A glutamate in a loop near the target's C-terminus stood out at this site, held by a histidine, an arginine and the backbone of the starting antibody Fv. The target was a bacterial DUF2442 domain-containing protein, possibly just one domain of it. All structures and effects on binding here are a computational model's presumably reasonable guesses, not measurements.

Target: MRIAELHPQPDWVLSIVSEDGRVGRFDVTPYLEYEAFEELRDHGEFIKVINGGYFVEWECGADLSADTIEAQWKVVGKAEQQNTV

Starting design: VH: EVQLVESGGALVQPGRSLRLSCAASGFSFSVSAMHWVRQAPGKGLEWVSGINNDGSKTGYADSVKGRFTISRDNAKNSLYLQVNSLRAEDTALYYCVKGGFIGPDESDSFFYTNYWGQGTLVTVSS VL: DIVMTQFPLSLPVTPGEPASISCRSSQSLLDSDGYNYLDWYLQKPGQSPQLLIYLASYRASGVPDRFSGSGSGTDFTLKISRVEAEDVGVYYCMQSLTPRTFGQGTRLEIK

The predicted pose of the binder on its target:
């Protein structure tokens, strides 16, 4: 999966648009117990996530592959293209 | 911030052609369906044409079929409408419209909002 | 094409009072996926249209909760629980089940 859009949410969720037009949510909360992700318990640090296309990363060194995200995310929608033409 | 900037509208004689453009920014253009919607002066809204994310599917209102061609260039984040054989009834403000995402969840409702540009005016007058 | 019919076409309201706009389609907008493919737009004076409601009942981002949509099949309603001065403009329903068509518009004005 390649990530087209990345939007951090107040509840430690990443709202994601994939390049193929799927829209979904990925819950980062289970990762906050790991040492690499501890700094993200501060929501101000969590919202500084960077879209790497095939991964997401934070300045503190935490990262997640797009494949890991795709395996666990909840797809909630799709782009309009199937219904517009 | 989503921005859509239309251009290419002009005053032209009947039978002439124009190419309308829309420059997009602030969102992932290549994953979004795009539309042209027009509004004649003092009148309501009329959907004109739509195009899916990769341009493989297009649609047209019956009033413009065979005369108008929608296209996109995803490398340039640009949407186009070639408007040929213009008639007086084509006089309108032409809006570029970003399609949204379809799904029921209001917690991510900003994904499901479409956005409209300011429009570009086409006037067809003899 | 699916014909969209709005009523009323003109709606004078007093600020603070409720308003209701109806939209009827010539064919059912309920798809096999269980959704009604009907949207509501507001065009404020001198502005581009903005989406208010999608899939009959879901509010678009940033739309106040005084706006609500309801209905299914062929009959749909937009309600404003308490009209404010900034709600003035023309309201359109639109179907997206087939090539899109709009209603004629309802002009909401303060009386």
């Amino acid at each position: 999966m390649r990530i087209a859009e990345l939007h951090p949410q107040p509840d430690w969720v990443l709202s994601i648009v994939s390049e193929d037009g799927r829209v979904g949510r990925f819950d980062v909360t289970p990762y906050l117990e790991y040492e690499a992700f501890e700094e993200l318990r501060d929501h101000g640090e969590f919202i500084k996530v960077i879209n790497g296309g095939y991964f997401v990363e934070w300045e503190c060194g935490a990262d997640l592959s797009a494949d890991t995200i795709e395996a666990q995310w909840k797809v909630v929608g799709k782009a309009e293209q199937q219904n517009t033409v | 911030e989503v921005q859509l900037v239309e251009s290419g509208g002009a005053l032209v004689q009947p039978g002439r052609s124009l190419r309308l453009s829309c420059a997009a920014s602030g969102f992932s253009f290549s994953v979004s369906a795009m539309h042209w919607v027009r509004q004649a002066p003092g009148k309501g809204l009329e959907w004109v044409s739509g195009i899916n994310n990769d341009g493989s599917k297009t649609g047209y209102a019956d009033s413009v079929k065979g005369r108008f061609t929608i296209s996109r260039d995803n490398a340039k984040n640009s949407l186009y409408l070639q408007v040929n054989s213009l008639r007086a009834e084509d006089t309108a403000l032409y809006y570029c419209v970003k399609g949204g995402f379809i799904g029921p969840d209001e917690s991510d409702s900003f994904f499901y909002t479409n956005y409209w540009g300011q429009g570009t005016l086409v006037t067809v007058s003899s | 094409d699916i014909v969209m019919t709005q009523f009323p076409l003109s709606l004078p309201v007093t600020p603070g009072e409720p308003a209701s706009i109806s939209c009827r389609s010539s064919q059912s907008l309920l798809d096999s996926d269980g959704y009604n493919y009907l949207d509501w737009y507001l065009q404020k004076p001198g502005q581009s249209p903005q989406l208010l409601i999608y899939l009959a009942s879901y509010r678009a981002s940033g739309v106040p909760d005084r706006f609500s949509g309801s209905g299914s099949g062929t009959d749909f309603t937009l309600k404003i629980s308490r009209v404010e001065a900034e709600d003035v403009g023309v309201y359109y329903c639109m179907q997206s089940l087939t090539p899109r068509t709009f209603g004629q518009g309802t002009r909401l004005e303060i009386k």

Numbering is sequential along each chain. Binder residues are marked VH or VL, and unmarked ones belong to the target. That glutamate was Glu80, and its side-chain partners were VH His35 and VL Arg100.

## Step 1

With VH Ser28Met/Val31Thr/Asp105Trp introduced, predicted binding weakened. VH Ser28 had rested against Ala4 and Glu5, VH Val31 against Val17 and Glu19, and VH Asp105 had formed a salt bridge with Arg25. Tryptophan cannot supply that charge, but the variant could not be placed reliably, so the cause stayed uncertain.

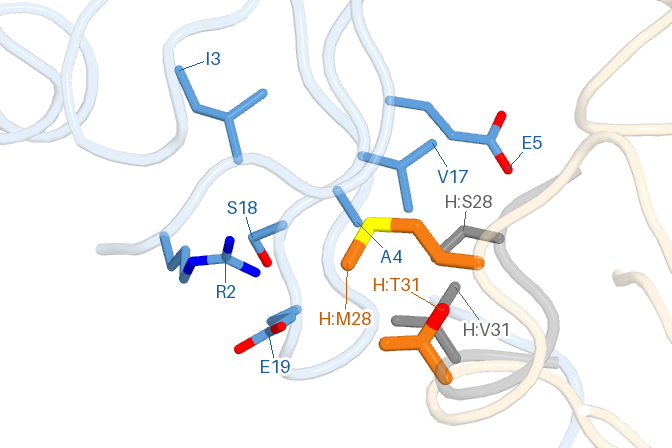
VH Ser28Met/Val31Thr overlaid on the earlier pose near Ala4, Glu5 and Glu19, with old side chains gray, new ones orange and target residues blue. Each close-up shows one of several predicted models, with close polar atoms joined by dashes; a bond that most other predictions lack is treated as absent in the text.

## Step 2

The VH Ile51Val/Lys57Asn and VL Ser96Asn swaps were about neutral for predicted binding. All three positions had only grazed the target's tail, at Asn83 or Val85. VH Asn57 settled against Val85, apparently to little effect, and the starting design stayed.

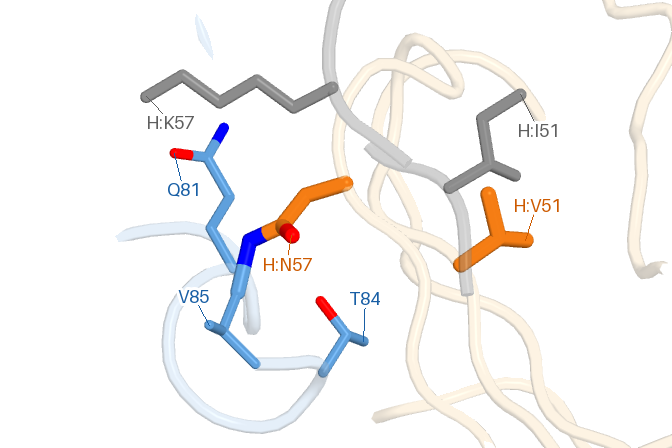
VH Ile51Val/Lys57Asn beside Thr84 and Val85.

## Step 3

VH Phe101Ile with VL Arg100Thr was flagged for a possible loss of predicted affinity. In CDR-H3, VH Phe101 had covered Val17, Val23, Lys78 and Ala79, while VL Arg100 had paired with Glu80. No trustworthy pose emerged. Reshaping the hydrophobic contact or removing the charge could each have been responsible.

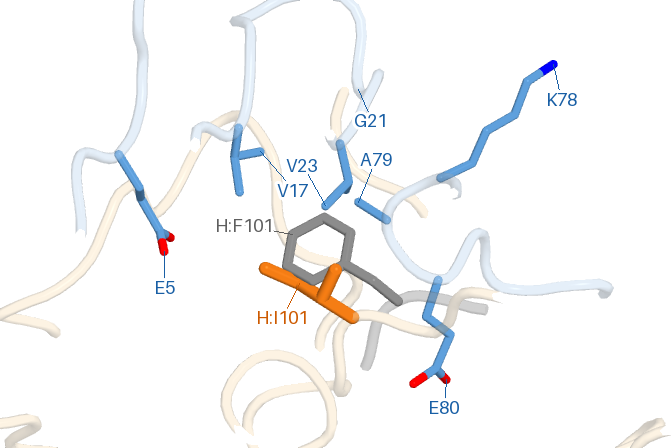
VH Phe101Ile near Val17, Val23 and Ala79.

## Step 4

VH Pro104Tyr with VL Ser96Asn came in as a predicted improvement and became the running best. VH Pro104 had merely brushed Val76. The tyrosine lay against Val76 and Gly77 and made a backbone-to-backbone hydrogen bond with Val76, perhaps helped by the amide hydrogen that proline lacks. VL Asn96 remained peripheral, making the tyrosine the likelier contributor.

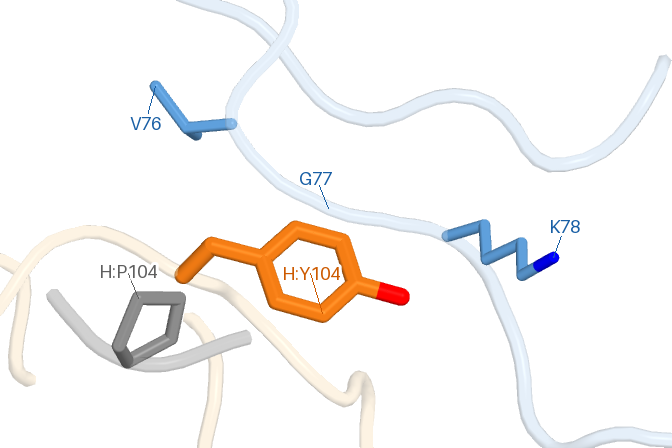
VH Pro104Tyr alongside Val76 and Gly77.

## Step 5

Once VH Ser32Tyr/Phe111Pro went in, predicted binding improved greatly, and both swaps were kept. VH Ser32 in CDR-H1 had made no stable contact, whereas tyrosine hydrogen-bonded to Glu5 and packed against Glu5 and Ala79. VH Pro111 gave up the phenylalanine's contacts with Ser15 and Val23. The pose also shifted, adding backbone hydrogen bonds from VH Val31 to Gln81 and VH Ala33 to Glu80, so neither swap could take sole credit.

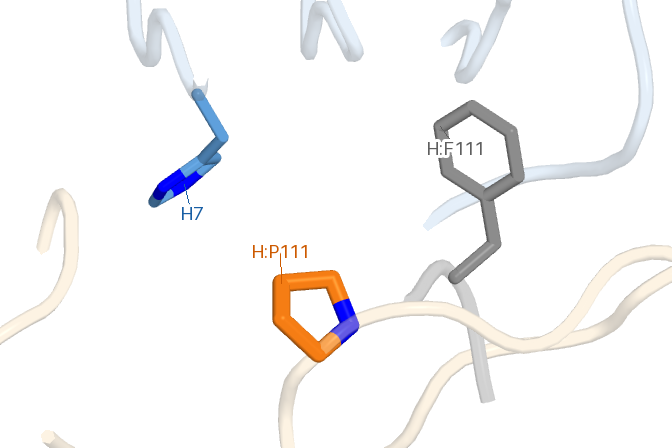
VH Phe111Pro near His7, with the old binder overlaid on the new pose.

## Step 6

The VH Gly50Phe/Ile102Val and VL Asp33Glu swaps hurt predicted binding. VH Phe50 traded a backbone hydrogen bond to Asn83 for packing against Gln82 and Asn83, while VH Asn53 lost its backbone pairing with Gln81. The ring may have crowded that loop. VH Val102 preserved the backbone bond to Lys78, and VL position 33 had no lasting contact either way.

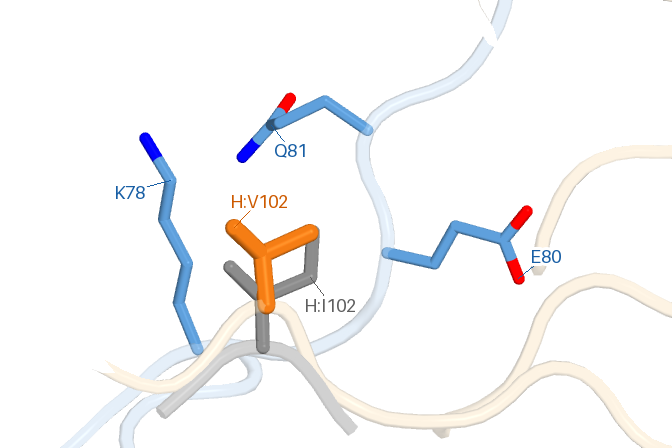
VH Ile102Val near Lys78 and Glu80.

## Step 7

VH Tyr112Leu with VL Tyr37Leu raised a flag for lower predicted affinity. VH Tyr112 had packed against and hydrogen-bonded to both Glu5 and His7. Leucine, shorter and without a hydroxyl, held neither, which plausibly explained the drop. VL position 37 had no persistent contact before or after.

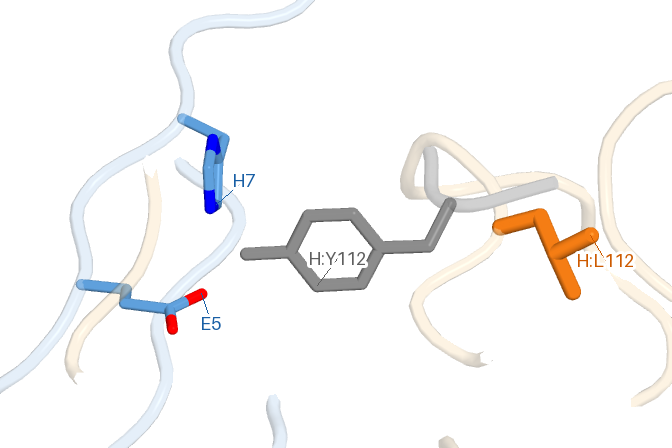
VH Tyr112Leu beside Glu5 and His7.

## Step 8

VH Phe101Leu/Gly103Val with VL Tyr58Phe was a predicted advance and took over as the running best. VH Leu101 contacted Val17 and Ala79, where phenylalanine had by then rested only on Val23. VH Val103 packed against Val76, which glycine had just skimmed. Both aliphatic side chains seemed suited to these nonpolar surfaces, and VH Asp105 and VH Ser107 re-engaged Arg25. VL Phe58 came along without a stable contact.

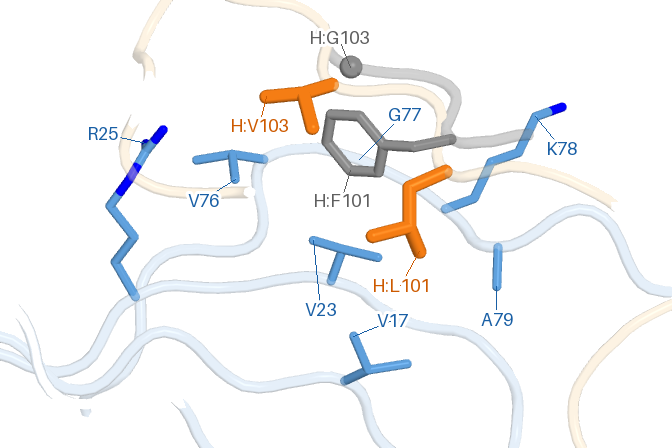
VH Phe101Leu/Gly103Val among Val17, Val23, Val76 and Ala79.

## Step 9

When VH Ser28Lys/Tyr32Leu was introduced, predicted binding weakened sharply. VH Lys28 gained a salt bridge with Glu19 but lost the serine's hydrogen bond to the Ala4 backbone. VH Leu32 lost Glu5 and only grazed Ala79 and Gln81. The new charge pair apparently could not compensate.

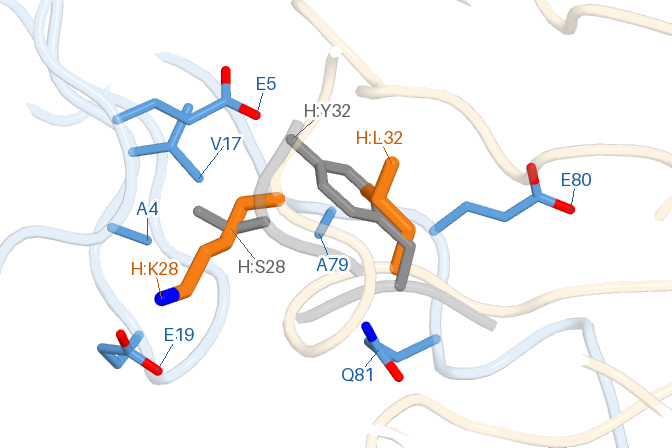
VH Ser28Lys/Tyr32Leu near Glu5, Glu19 and Ala79.

## Step 10

The VH Tyr32Asp/Ala33Pro change badly hurt predicted binding. VH Asp32 put a negative charge beside Glu5, probably replacing a hydrogen bond with repulsion. VH Pro33 still touched Glu80 but lost the alanine's backbone bond to it, consistent with proline's missing amide hydrogen.

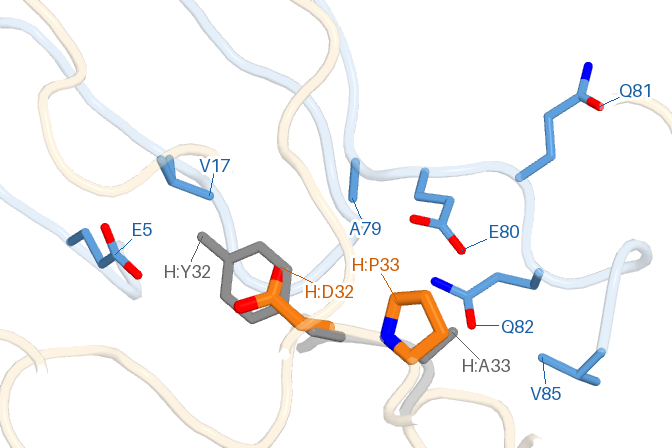
VH Tyr32Asp/Ala33Pro near Glu5, Glu80 and Gln81.

## Step 11

The flag on VH Tyr32Leu/Leu101Phe was a large predicted affinity loss. VH Phe101 added Val23 and Lys78 to the leucine's contacts, but VH Leu32 kept only Ala79, and the VH Asp105 bridge to Arg25 disappeared. Since phenylalanine had served in earlier running bests, losing the tyrosine's hold on Glu5 looked the likelier cause, echoing steps 9 and 10.

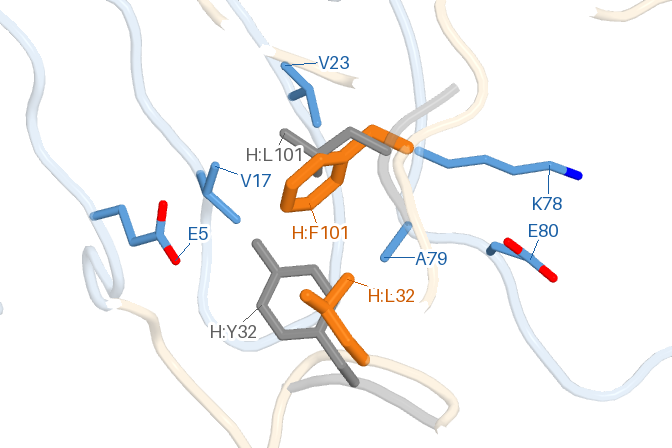
VH Tyr32Leu/Leu101Phe around Glu5, Val17 and Ala79.

## Step 12

VH Ile51Lys/Ser109Pro registered as a predicted regression from the running best. VH Ser109 had hydrogen-bonded to Gln9 and Ser15 through its backbone and to Arg25 through its hydroxyl. Proline retained only packing against Gln9, which probably mattered more than the swap at peripheral VH position 51. VH Asp105 also switched from Arg25 to Lys74.

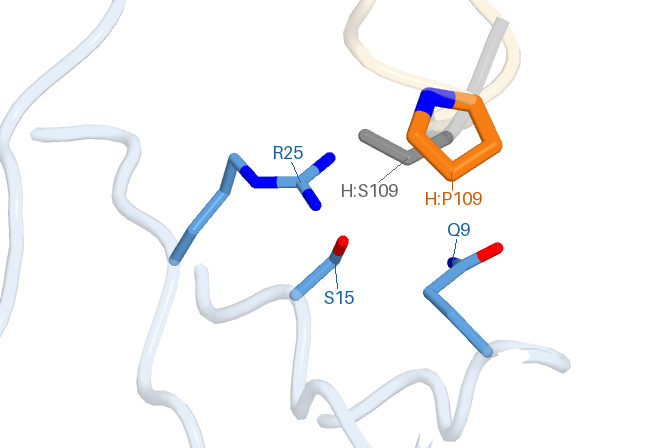
VH Ser109Pro near Gln9, Ser15 and Arg25.

## Step 13

With VH Phe27Pro/Asp105Thr in place, binding was predicted to weaken. Uncharged VH Thr105 gave up the Arg25 salt bridge and just brushed Val76. VH Pro27 lost a faint contact with Glu5, and neighbouring VH Ser28 bonded to Glu5 through its side chain instead of its backbone. Either disturbance could have contributed.

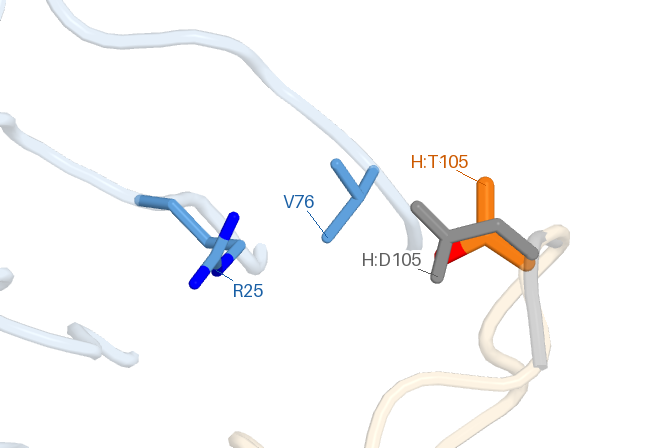
VH Asp105Thr near Arg25 and Val76.

## Step 14

The VH Ala33Lys/Asn53Leu/Asp105Tyr change cut predicted binding severely. VH Lys33 reached the Thr84 backbone but lost the alanine's pairing with Glu80, and VH Leu53 let go of Gln81. VH Tyr105 exchanged the Arg25 bridge for packing against Val76. Larger side chains seemed poor substitutes for these polar contacts.

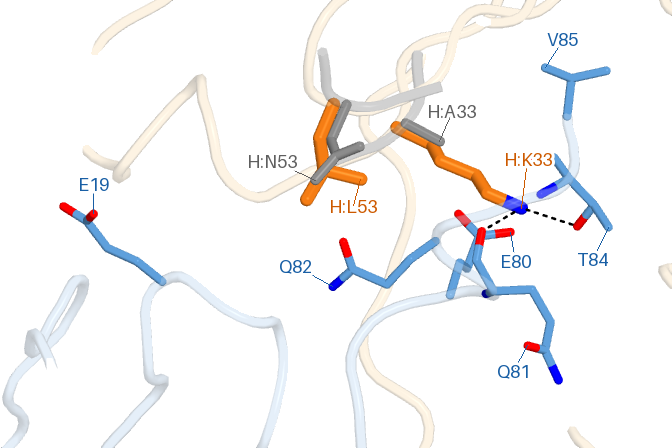
VH Ala33Lys/Asn53Leu beside Glu80, Gln81 and Thr84.

## Step 15

VH Ser28Asp/His35Tyr/Ser107Gly was flagged as a predicted drop in affinity. VH Asp28 found a salt bridge with Arg2 but lost the serine's hydrogen bonds to Ala4 and Glu5. VH Gly107 had no hydroxyl to offer Arg25. VH Tyr35 preserved a hydrogen bond to Glu80, so the other two swaps were the more obvious suspects.

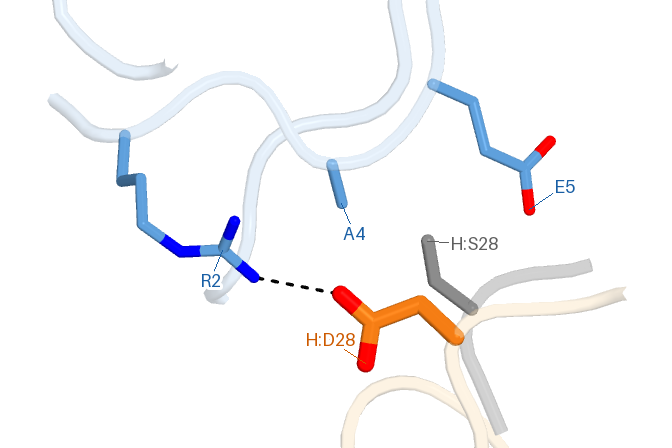
VH Ser28Asp near Arg2, Ala4 and Glu5.

## Step 16

VH Val31Arg/Lys57Leu came in far below the running best in predicted binding. VH Arg31 formed a salt bridge with Glu19 but lost the valine's backbone bond to Gln81. VH Ser28 also lost its backbone bond to Glu5, and VH Tyr32 slipped off Ala79. With VH position 57 still marginal, the long arginine may have dislodged CDR-H1.

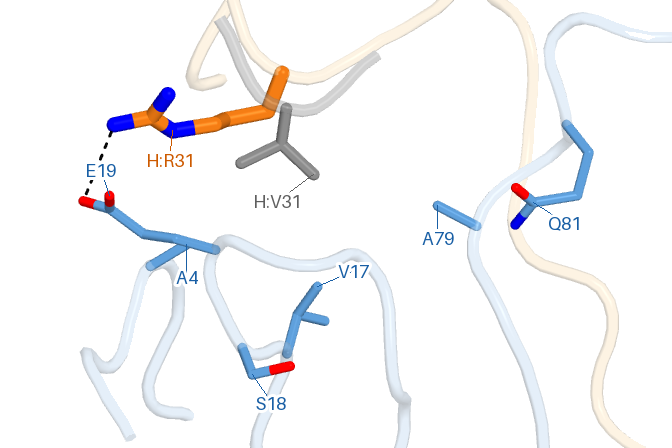
VH Val31Arg near Ala4, Glu19 and Gln81.

## What the target wants

The best design overall came from step 8 and was predicted to bind far better than the start, with a confidently modelled interface. It carried VH Ser32Tyr/Phe101Leu/Gly103Val/Pro104Tyr/Phe111Pro and VL Tyr58Phe/Ser96Asn.

Final design: VH: EVQLVESGGALVQPGRSLRLSCAASGFSFSVYAMHWVRQAPGKGLEWVSGINNDGSKTGYADSVKGRFTISRDNAKNSLYLQVNSLRAEDTALYYCVKGGLIVYDESDSFPYTNYWGQGTLVTVSS VL: DIVMTQFPLSLPVTPGEPASISCRSSQSLLDSDGYNYLDWYLQKPGQSPQLLIYLASFRASGVPDRFSGSGSGTDFTLKISRVEAEDVGVYYCMQNLTPRTFGQGTRLEIK

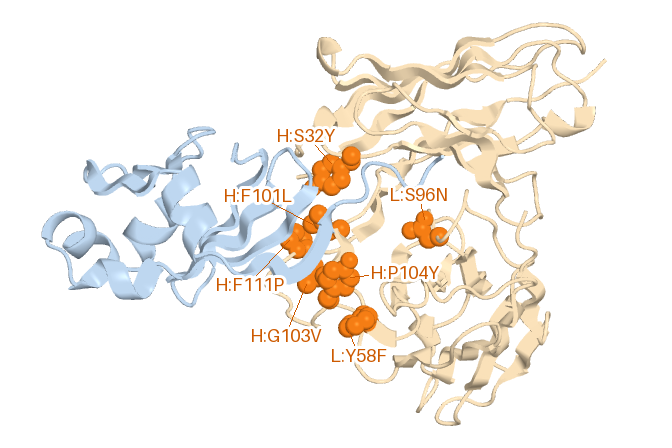
The final complex, with the target pale blue, the binder pale orange and side chains that differ from the start as orange spheres.

The predictions favored backbone pairing along the target from Val76 to Gln81, supplied by VH Tyr104, Ile102, Gly100, Ala33 and Asn53. Around it, they favored tyrosine at VH 32 for Glu5 and Ala79, serine at VH 28 for Ala4 and Glu5, and VH His35 with VL Arg100 for Glu80.

Arg25 was best served by an acid at VH 105 and small hydroxyl side chains at VH 107 and 109. Nonpolar residues suited the rest: VH Leu101 on Val17 and Ala79, VH Val103 on Val76, and VH Phe110 across Val23 and its neighbours.

Because swaps came in groups, the warnings are inferences. The predictions argued against leucine or aspartate at VH 32, leucine at VH 112, proline at hydrogen-bonding VH 33 or 109, and removing the VH 105 charge. They also discouraged charged replacements at VH 28 or 31, where new salt bridges came with lost hydrogen bonds.